The target is a Phage-Barnase-EndoU-ColicinE5/D-RelE like nuclease 3 domain-containing protein from Arcobacteraceae, possibly just one domain of it: MTLEEFIDFSLKSNTITEIFELRIKEEACKAIKKHTKLNICEYKFIIQEEYIRHVKNKHEEDLYYLSKIPEILNSFSSVEKSLTRNTQTGQTDVSLVFRKEFNDGIVRMVALRVIKTKILSLKTLFRQ

The starting design is a 64-residue minibinder: MNEDIEKAKAIVEARIARLQKAVQQIRKEHGGKASALDNPEMYSLAQQIFQLRQLLYFLDKLEQ

Structure prediction before any mutation:
């Protein structure tokens, strides 16, 4: 199943159990470590069906860029760390904010770092 | 004559369905709507389903 097929499946389905897994290339994880000090080179990038549908519900005009996630992840223009207090757990959530320049604008992608399972989990994506 | 490939696909599809039921049961036990990828059991099941779907995709390509 390709990423494009997974996106199409996710938009036609209401299951919430499916994921798509992407490898983080070595050059990308080194750049992330250099710019954010986070070592995520052993991590996987995970896209859940429900976050595909979240992007549709919030940013339907930006659905096209979901197929560009591998480019945004592995050849981003910039990356930064974002800290958010999780009021339900009392813990600080660490997210990575990726920006990729395309011909028609800058796309922002936000992924949550999950230490227990060593993943970056997609939270949202939109054109700025 | 792709009977062996179709039999293999049916086995893979049945395994995926069984794993999906297990994930749904665990979600019910943990409050229903949360996608708990910080839960190693949930993540392990999700990874198995993903791997089986990649196998199913490969089997479909063998028929082409």

The site centres on the target's stretch from Ile16 to Glu21, which mixes hydrophobic side chains with a threonine and two glutamates. Met1 and Thr2 lie toward one end of the site, while Ile46, Gln48 and the segment from Val114 to Ser121 lie toward the other. The binder meets this surface with two helices and their connecting loop. All structures and binding changes here come from a computational model of the interface, and none is measured.

## Trial 1: Gln24 to Met, Ile49 to Val

Gln24, in the binder's first helix, rests against the target's Thr17, while Ile49, in the second, only grazes Glu18. The variant's predicted affinity is about the same, so neither change is kept. Met24 reaches Ile16 as well as Thr17, and Val49 stays peripheral. Elsewhere, binder Tyr43 gains the target's Ile19 and binder Leu37 loses Ile46, so gains and losses may cancel.

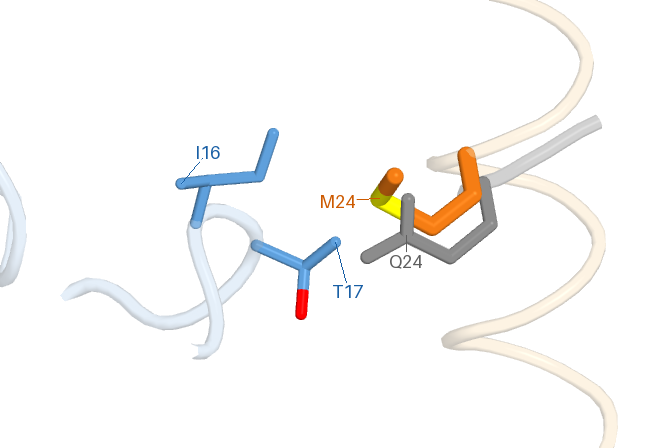
Gln24 to Met beside Ile16 and Thr17, with the old side chain gray, the new one orange and target residues blue. Throughout, dashed lines are the polar contacts of just the one model drawn; the text goes by what most predictions agree on, which may be fewer bonds.

## Trial 2: Tyr43 to Ala

Tyr43, in the second helix, lies against the target's Ile46, Thr117 and Ile119. This variant is dropped, as it is predicted to bind far worse. The model finds no reliable placement for it. Alanine's single methyl group probably leaves this largely hydrophobic patch uncovered.

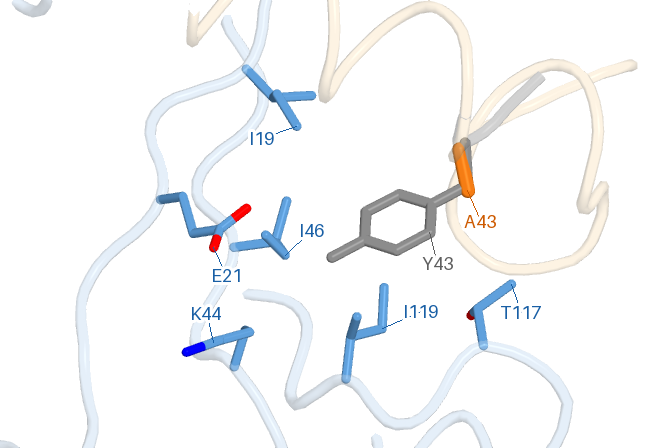
Tyr43 to Ala, laid onto the earlier design's pose, with target Ile46, Thr117 and Ile119.

## Trial 3: Ser35 to Ala, Phe50 to Tyr

Ser35, in the binder's loop, has no lasting target contact, whereas Phe50, in the second helix, covers the target's Ile19, Phe20 and Glu21. The pair is a probable wash for predicted binding, and the starting design stays. Ala35 remains uninvolved. Tyr50 keeps the ring's contacts and hydrogen-bonds to Glu21's backbone, but binder Gln47 loses its bond to Glu21, perhaps an even trade.

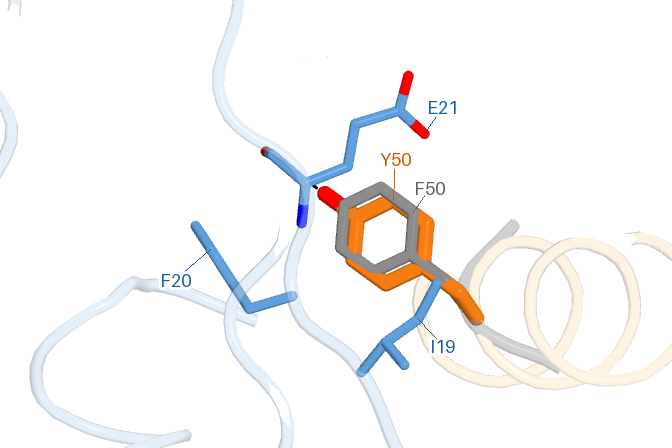
Phe50 to Tyr beside target Ile19, Phe20 and Glu21.

## Trial 4: Arg27 to Ile, Leu37 to Tyr, Ala46 to Pro

The binder's Arg27 touches the target's Ile16, and its Ala46 touches Ile19. Leu37, in the loop, contacts the target's Ile46, Gln48 and Ile119, and its backbone hydrogen-bonds to Thr117. Predicted affinity after these changes is reduced, and they are set aside.

Ile27 loses hold of the target, Tyr37 shifts to Leu112, Val114 and Ser121, and Pro46 touches Glu18 and Ile19. Lost contacts could be responsible, as could a proline straining the second helix, but the effects cannot be separated.

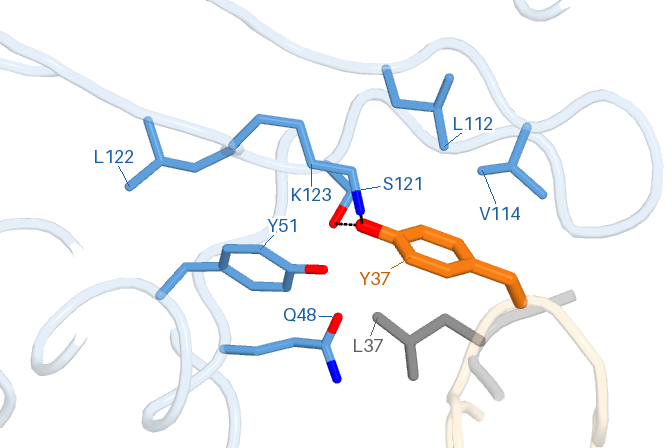
Leu37 to Tyr with nearby target residues, including Gln48, Leu112, Val114 and Ser121.

## Trial 5: Phe50 to His

This change replaces the binder ring that spans the target's Ile19, Phe20 and Glu21. Modelled binding goes down, so Phe50 stays. His50 hydrogen-bonds to Ile19's backbone but packs only against Phe20, and binder Gln47 loses its bond to Glu21. The new bond apparently cannot repay the coverage lost with a smaller, more polar ring.

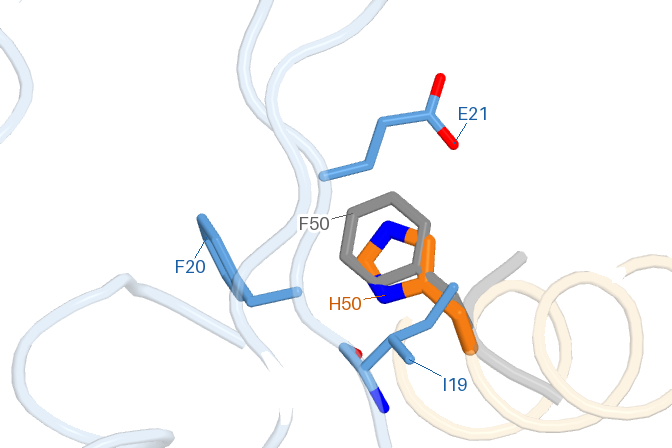
Phe50 to His beside target Ile19, Phe20 and Glu21.

## Trial 6: Ala46 to Val

The binder's Ala46 points from the second helix toward the target's Ile19. In the valine variant, the predicted interaction is strengthened, making it the best design so far. Val46 has the same partner, so the contacts alone do not explain the gain. Its two extra methyl groups plausibly fit more snugly against Ile19.

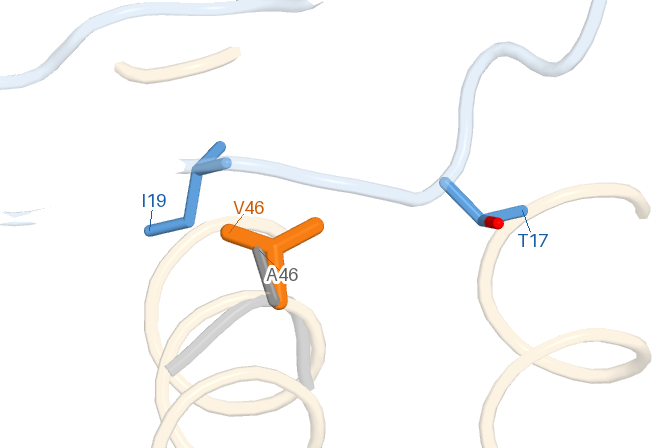
Ala46 to Val beside target Thr17 and Ile19.

## Trial 7: Ala36 to Pro, Leu37 to Thr, Gln51 to Tyr

In the binder's loop, Ala36 has no regular partner, while Leu37 lies against the target's Ile46, Gln48 and Ile119 and bonds through its backbone to Thr117. Gln51, in the second helix, brushes Glu21. The variant's predicted affinity increases, and all three changes are carried forward.

Pro36 takes over contact with Gln48, Thr37 touches Val114, and Tyr51 hydrogen-bonds to Glu21. Binder Pro40 also settles against Lys116 and Thr117, although the first helix loses contacts with Ile16 and Thr17. A stiffer loop or the new hydrogen bond could help, but no single change can be credited.

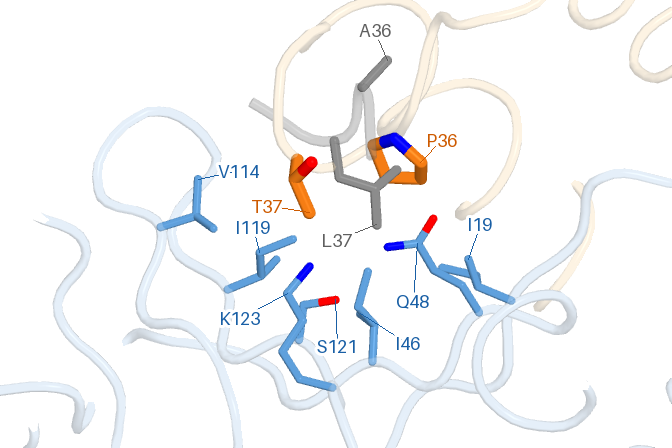
Leu37 to Thr and Ala36 to Pro with nearby target residues, including Ile46, Gln48, Val114 and Ile119.

## Trial 8: Ser35 to Asp

The binder's Ser35 now just skims the target's Gln48. The aspartate variant is predicted to bind far worse and is dropped. It cannot be placed on the target with confidence, and serine's faint contact does not explain why. Since alanine was tolerated in trial 3, the trouble may be the added charge or an altered loop shape.

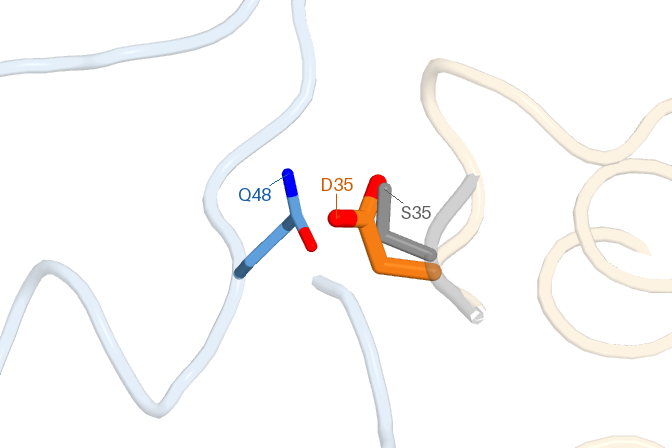
Ser35 to Asp, laid onto the earlier design's pose, with target Gln48.

## Trial 9: Gln24 to Leu

At this stage, the binder's Gln24 makes only glancing contact with the target's Thr15 and Thr17. Leucine is a probable improvement in the model and joins the best design so far. It nestles against Ile16 and Thr17, while binder Gln20 regains Thr17 and Arg27 regains Ile16.

A hydrophobic side chain seems to reseat the first helix. Methionine reached the same partners without benefit in trial 1, so leucine's branched shape may matter, though that trial had a different background and a second change.

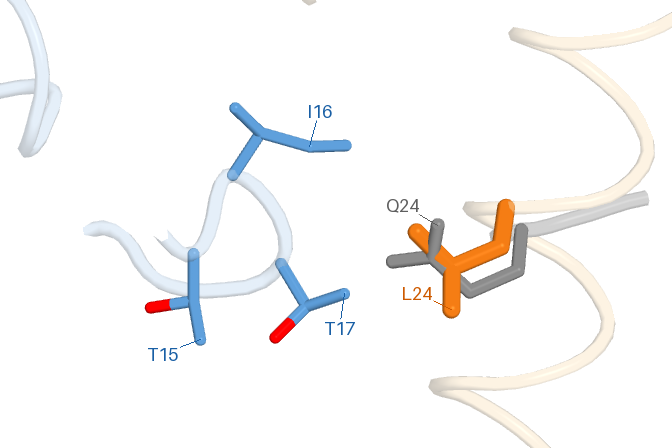
Gln24 to Leu beside target Thr15, Ile16 and Thr17.

## Trial 10: Leu24 to Glu, Val46 to Ala, Phe50 to His

The binder's Leu24 covers the target's Ile16 and Thr17, Val46 meets Ile19, and Phe50 spans Ile19 to Glu21. Computed affinity after these changes is greatly reduced, and none is kept. Glu24 loses Ile16, His50 loses Ile19, and Ala46 offers Ile19 less surface. Each change removes hydrophobic bulk where earlier trials favored it, so the costs probably accumulate.

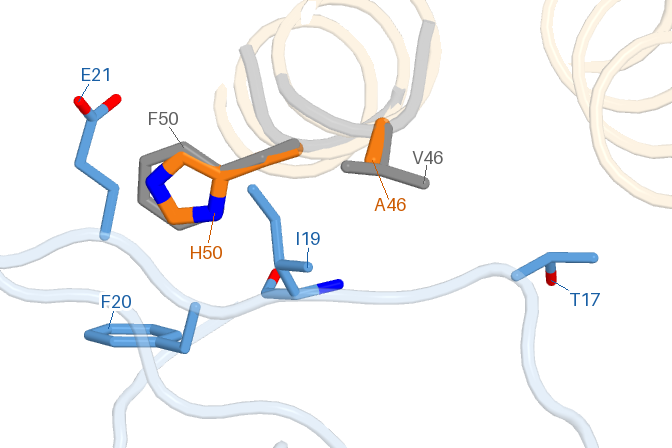
Phe50 to His and Val46 to Ala beside target Thr17, Ile19, Phe20 and Glu21.

## Trial 11: Val23 to Phe

Val23, in the binder's first helix, sits against the target's Thr17. Predicted binding goes down with phenylalanine, so valine stays. Phe23 reaches both Ile16 and Thr17, yet binder Thr37 loses Val114 and Arg53 loses Met1. The large ring may nudge the whole binder aside, a reminder that a local gain can carry distant costs.

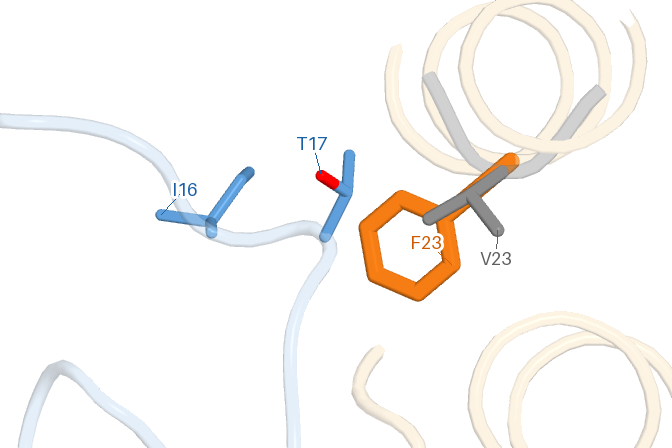
Val23 to Phe beside target Ile16 and Thr17.

## Trial 12: Pro40 to Tyr, Tyr43 to Gln

Early in the second helix, Pro40 touches the target's Lys116 and Thr117. Tyr43 now contacts Thr117 and Ile119 and hydrogen-bonds to Glu21. In this variant, the modelled interaction is weakened, and both changes are discarded. Tyr40 retains only Thr117, and Gln43 scarcely reaches Thr117 and Ile119. Poorer coverage would agree with trial 2, though either change could be responsible.

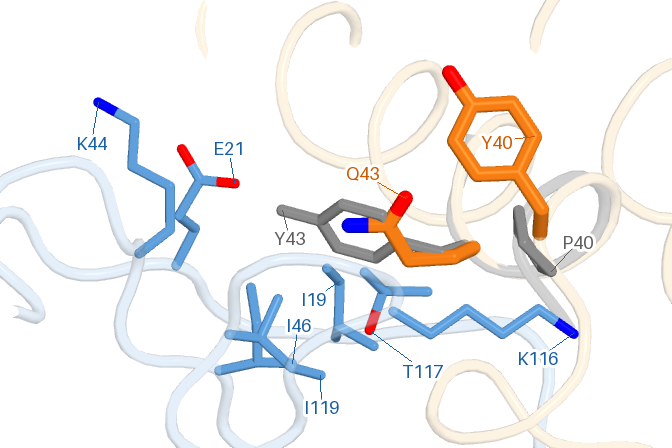
Tyr43 to Gln and Pro40 to Tyr with nearby target residues, including Glu21, Lys116, Thr117 and Ile119.

## Trial 13: Gln20 to Phe, Tyr57 to Glu

The binder's Gln20 hydrogen-bonds to the target's Thr17 and Glu18, while Tyr57, late in the second helix, rests on Met1 and Thr2. The variant's predicted affinity decreases sharply, and it is not kept. Phe20 cannot make those bonds, and binder Leu24 loses Ile16 and Thr17. Glu57 bonds to Met1's backbone but comes close to the target's Glu5. Lost anchoring and charge repulsion may both contribute.

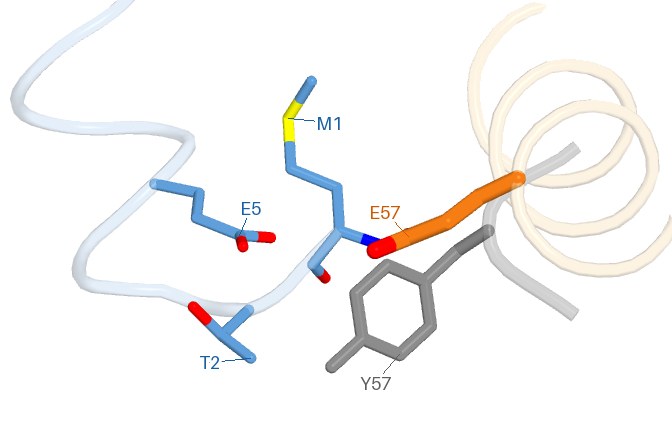
Tyr57 to Glu beside target Met1, Thr2 and Glu5.

## Trial 14: Asp38 to Asn, Tyr43 to Leu

Asp38, in the binder's loop, hydrogen-bonds through its backbone to the target's Lys116. Tyr43 lies on Thr117 and Ile119 and bonds to Glu21. This variant is a keeper, predicted to bind better, and becomes the best design so far.

Asn38 preserves the backbone bond, while Leu43 gives up Glu21 and adds the target's Ile46. Read alongside alanine and glutamine, this suggests that position 43 needs hydrophobic bulk but not necessarily a ring. Removing Asp38's charge may also contribute.

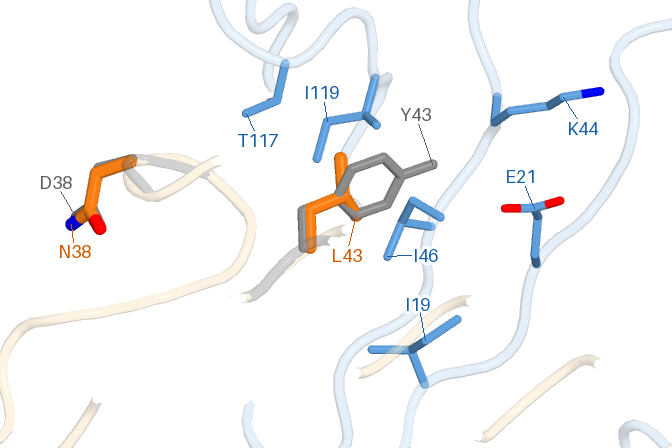
Tyr43 to Leu and Asp38 to Asn with nearby target residues, including Glu21, Ile46, Thr117 and Ile119.

## Trial 15: Pro36 to Val, Arg53 to Glu

The binder's Pro36 touches the target's Gln48 and bonds through its backbone to Thr117, while Arg53, in the second helix, forms a salt bridge with Glu18. The pair is a probable impairment to predicted binding and is left behind.

Val36 keeps proline's contacts, but Glu53 turns to Met1 and Ile16. Binder Arg27 pairs with Glu18 instead, and Gln20 loses its bond there. The charge reversal is the likelier cause, although a looser loop cannot be excluded.

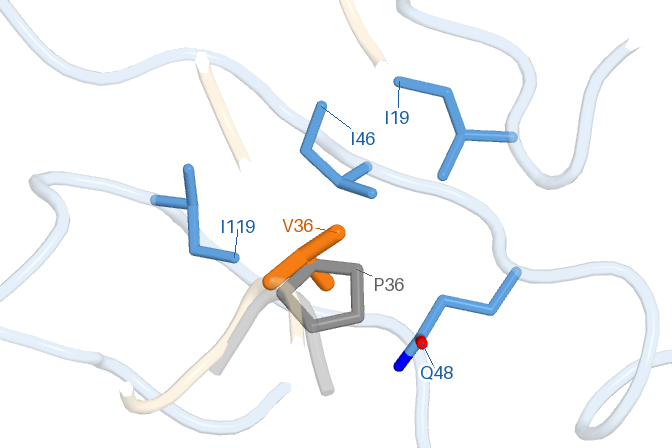
Pro36 to Val beside target Ile19, Ile46, Gln48 and Ile119.

## Trial 16: Phe50 to Met

The binder's Phe50 still spans the target's Ile19, Phe20 and Glu21. Expected affinity after this change is reduced, so phenylalanine stays. Met50 misses Phe20, and the binder's loop loses its backbone bonds to Lys116 and Thr117. With tyrosine tolerated and histidine disfavored, this position seems to need a broad, largely nonpolar ring.

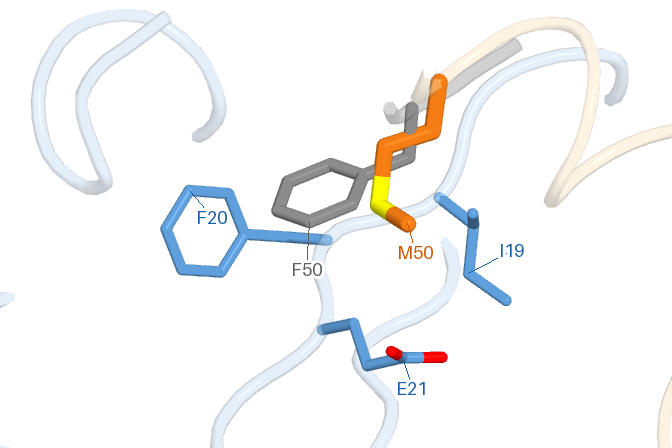
Phe50 to Met beside target Ile19, Phe20 and Glu21.

## What the target wants

The best design overall comes from trial 14, with a confidently modelled interface and far better predicted binding than the start. It carries Leu24, Pro36, Thr37, Asn38, Leu43, Val46 and Tyr51.

Its sequence is: MNEDIEKAKAIVEARIARLQKAVLQIRKEHGGKASPTNNPEMLSLVQQIFYLRQLLYFLDKLEQ

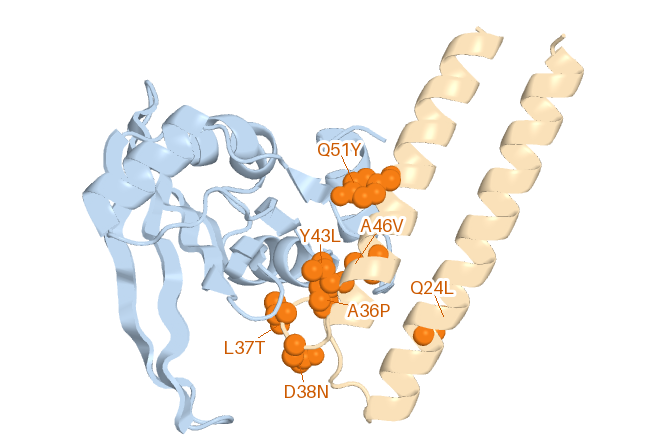
The final complex, with the target pale blue, the binder pale orange and side chains that differ from the start as orange spheres.

The predictions favor well-fitted hydrophobic side chains across the middle of the site. On the binder, that means phenylalanine or tyrosine at 50 over the target's Ile19 to Glu21, valine at 46 against Ile19, and leucine at 24 against Ile16 and Thr17. Position 43 needs similar bulk, such as leucine, over the target's Ile46, Thr117 and Ile119.

Around this core, the favored design meets the target's Glu18 with Gln20 and Arg53, and Glu21 with Gln47 and Tyr51. Pro36, Thr37, Asn38 and Pro40 fit against the target's Gln48 and its Val114 to Thr117 segment, while Tyr57 covers the target's N-terminal end. Support for these positions is less direct, since they were changed only in combination or not at all.

The predictions disfavor a small or polar side chain at binder position 43, histidine or methionine at 50, a bulky ring at 23 and aspartate at 35. Glutamate at 24, 53 or 57 appears only in poorer multi-change variants, which suggests caution about adding negative charge beside this glutamate-rich surface.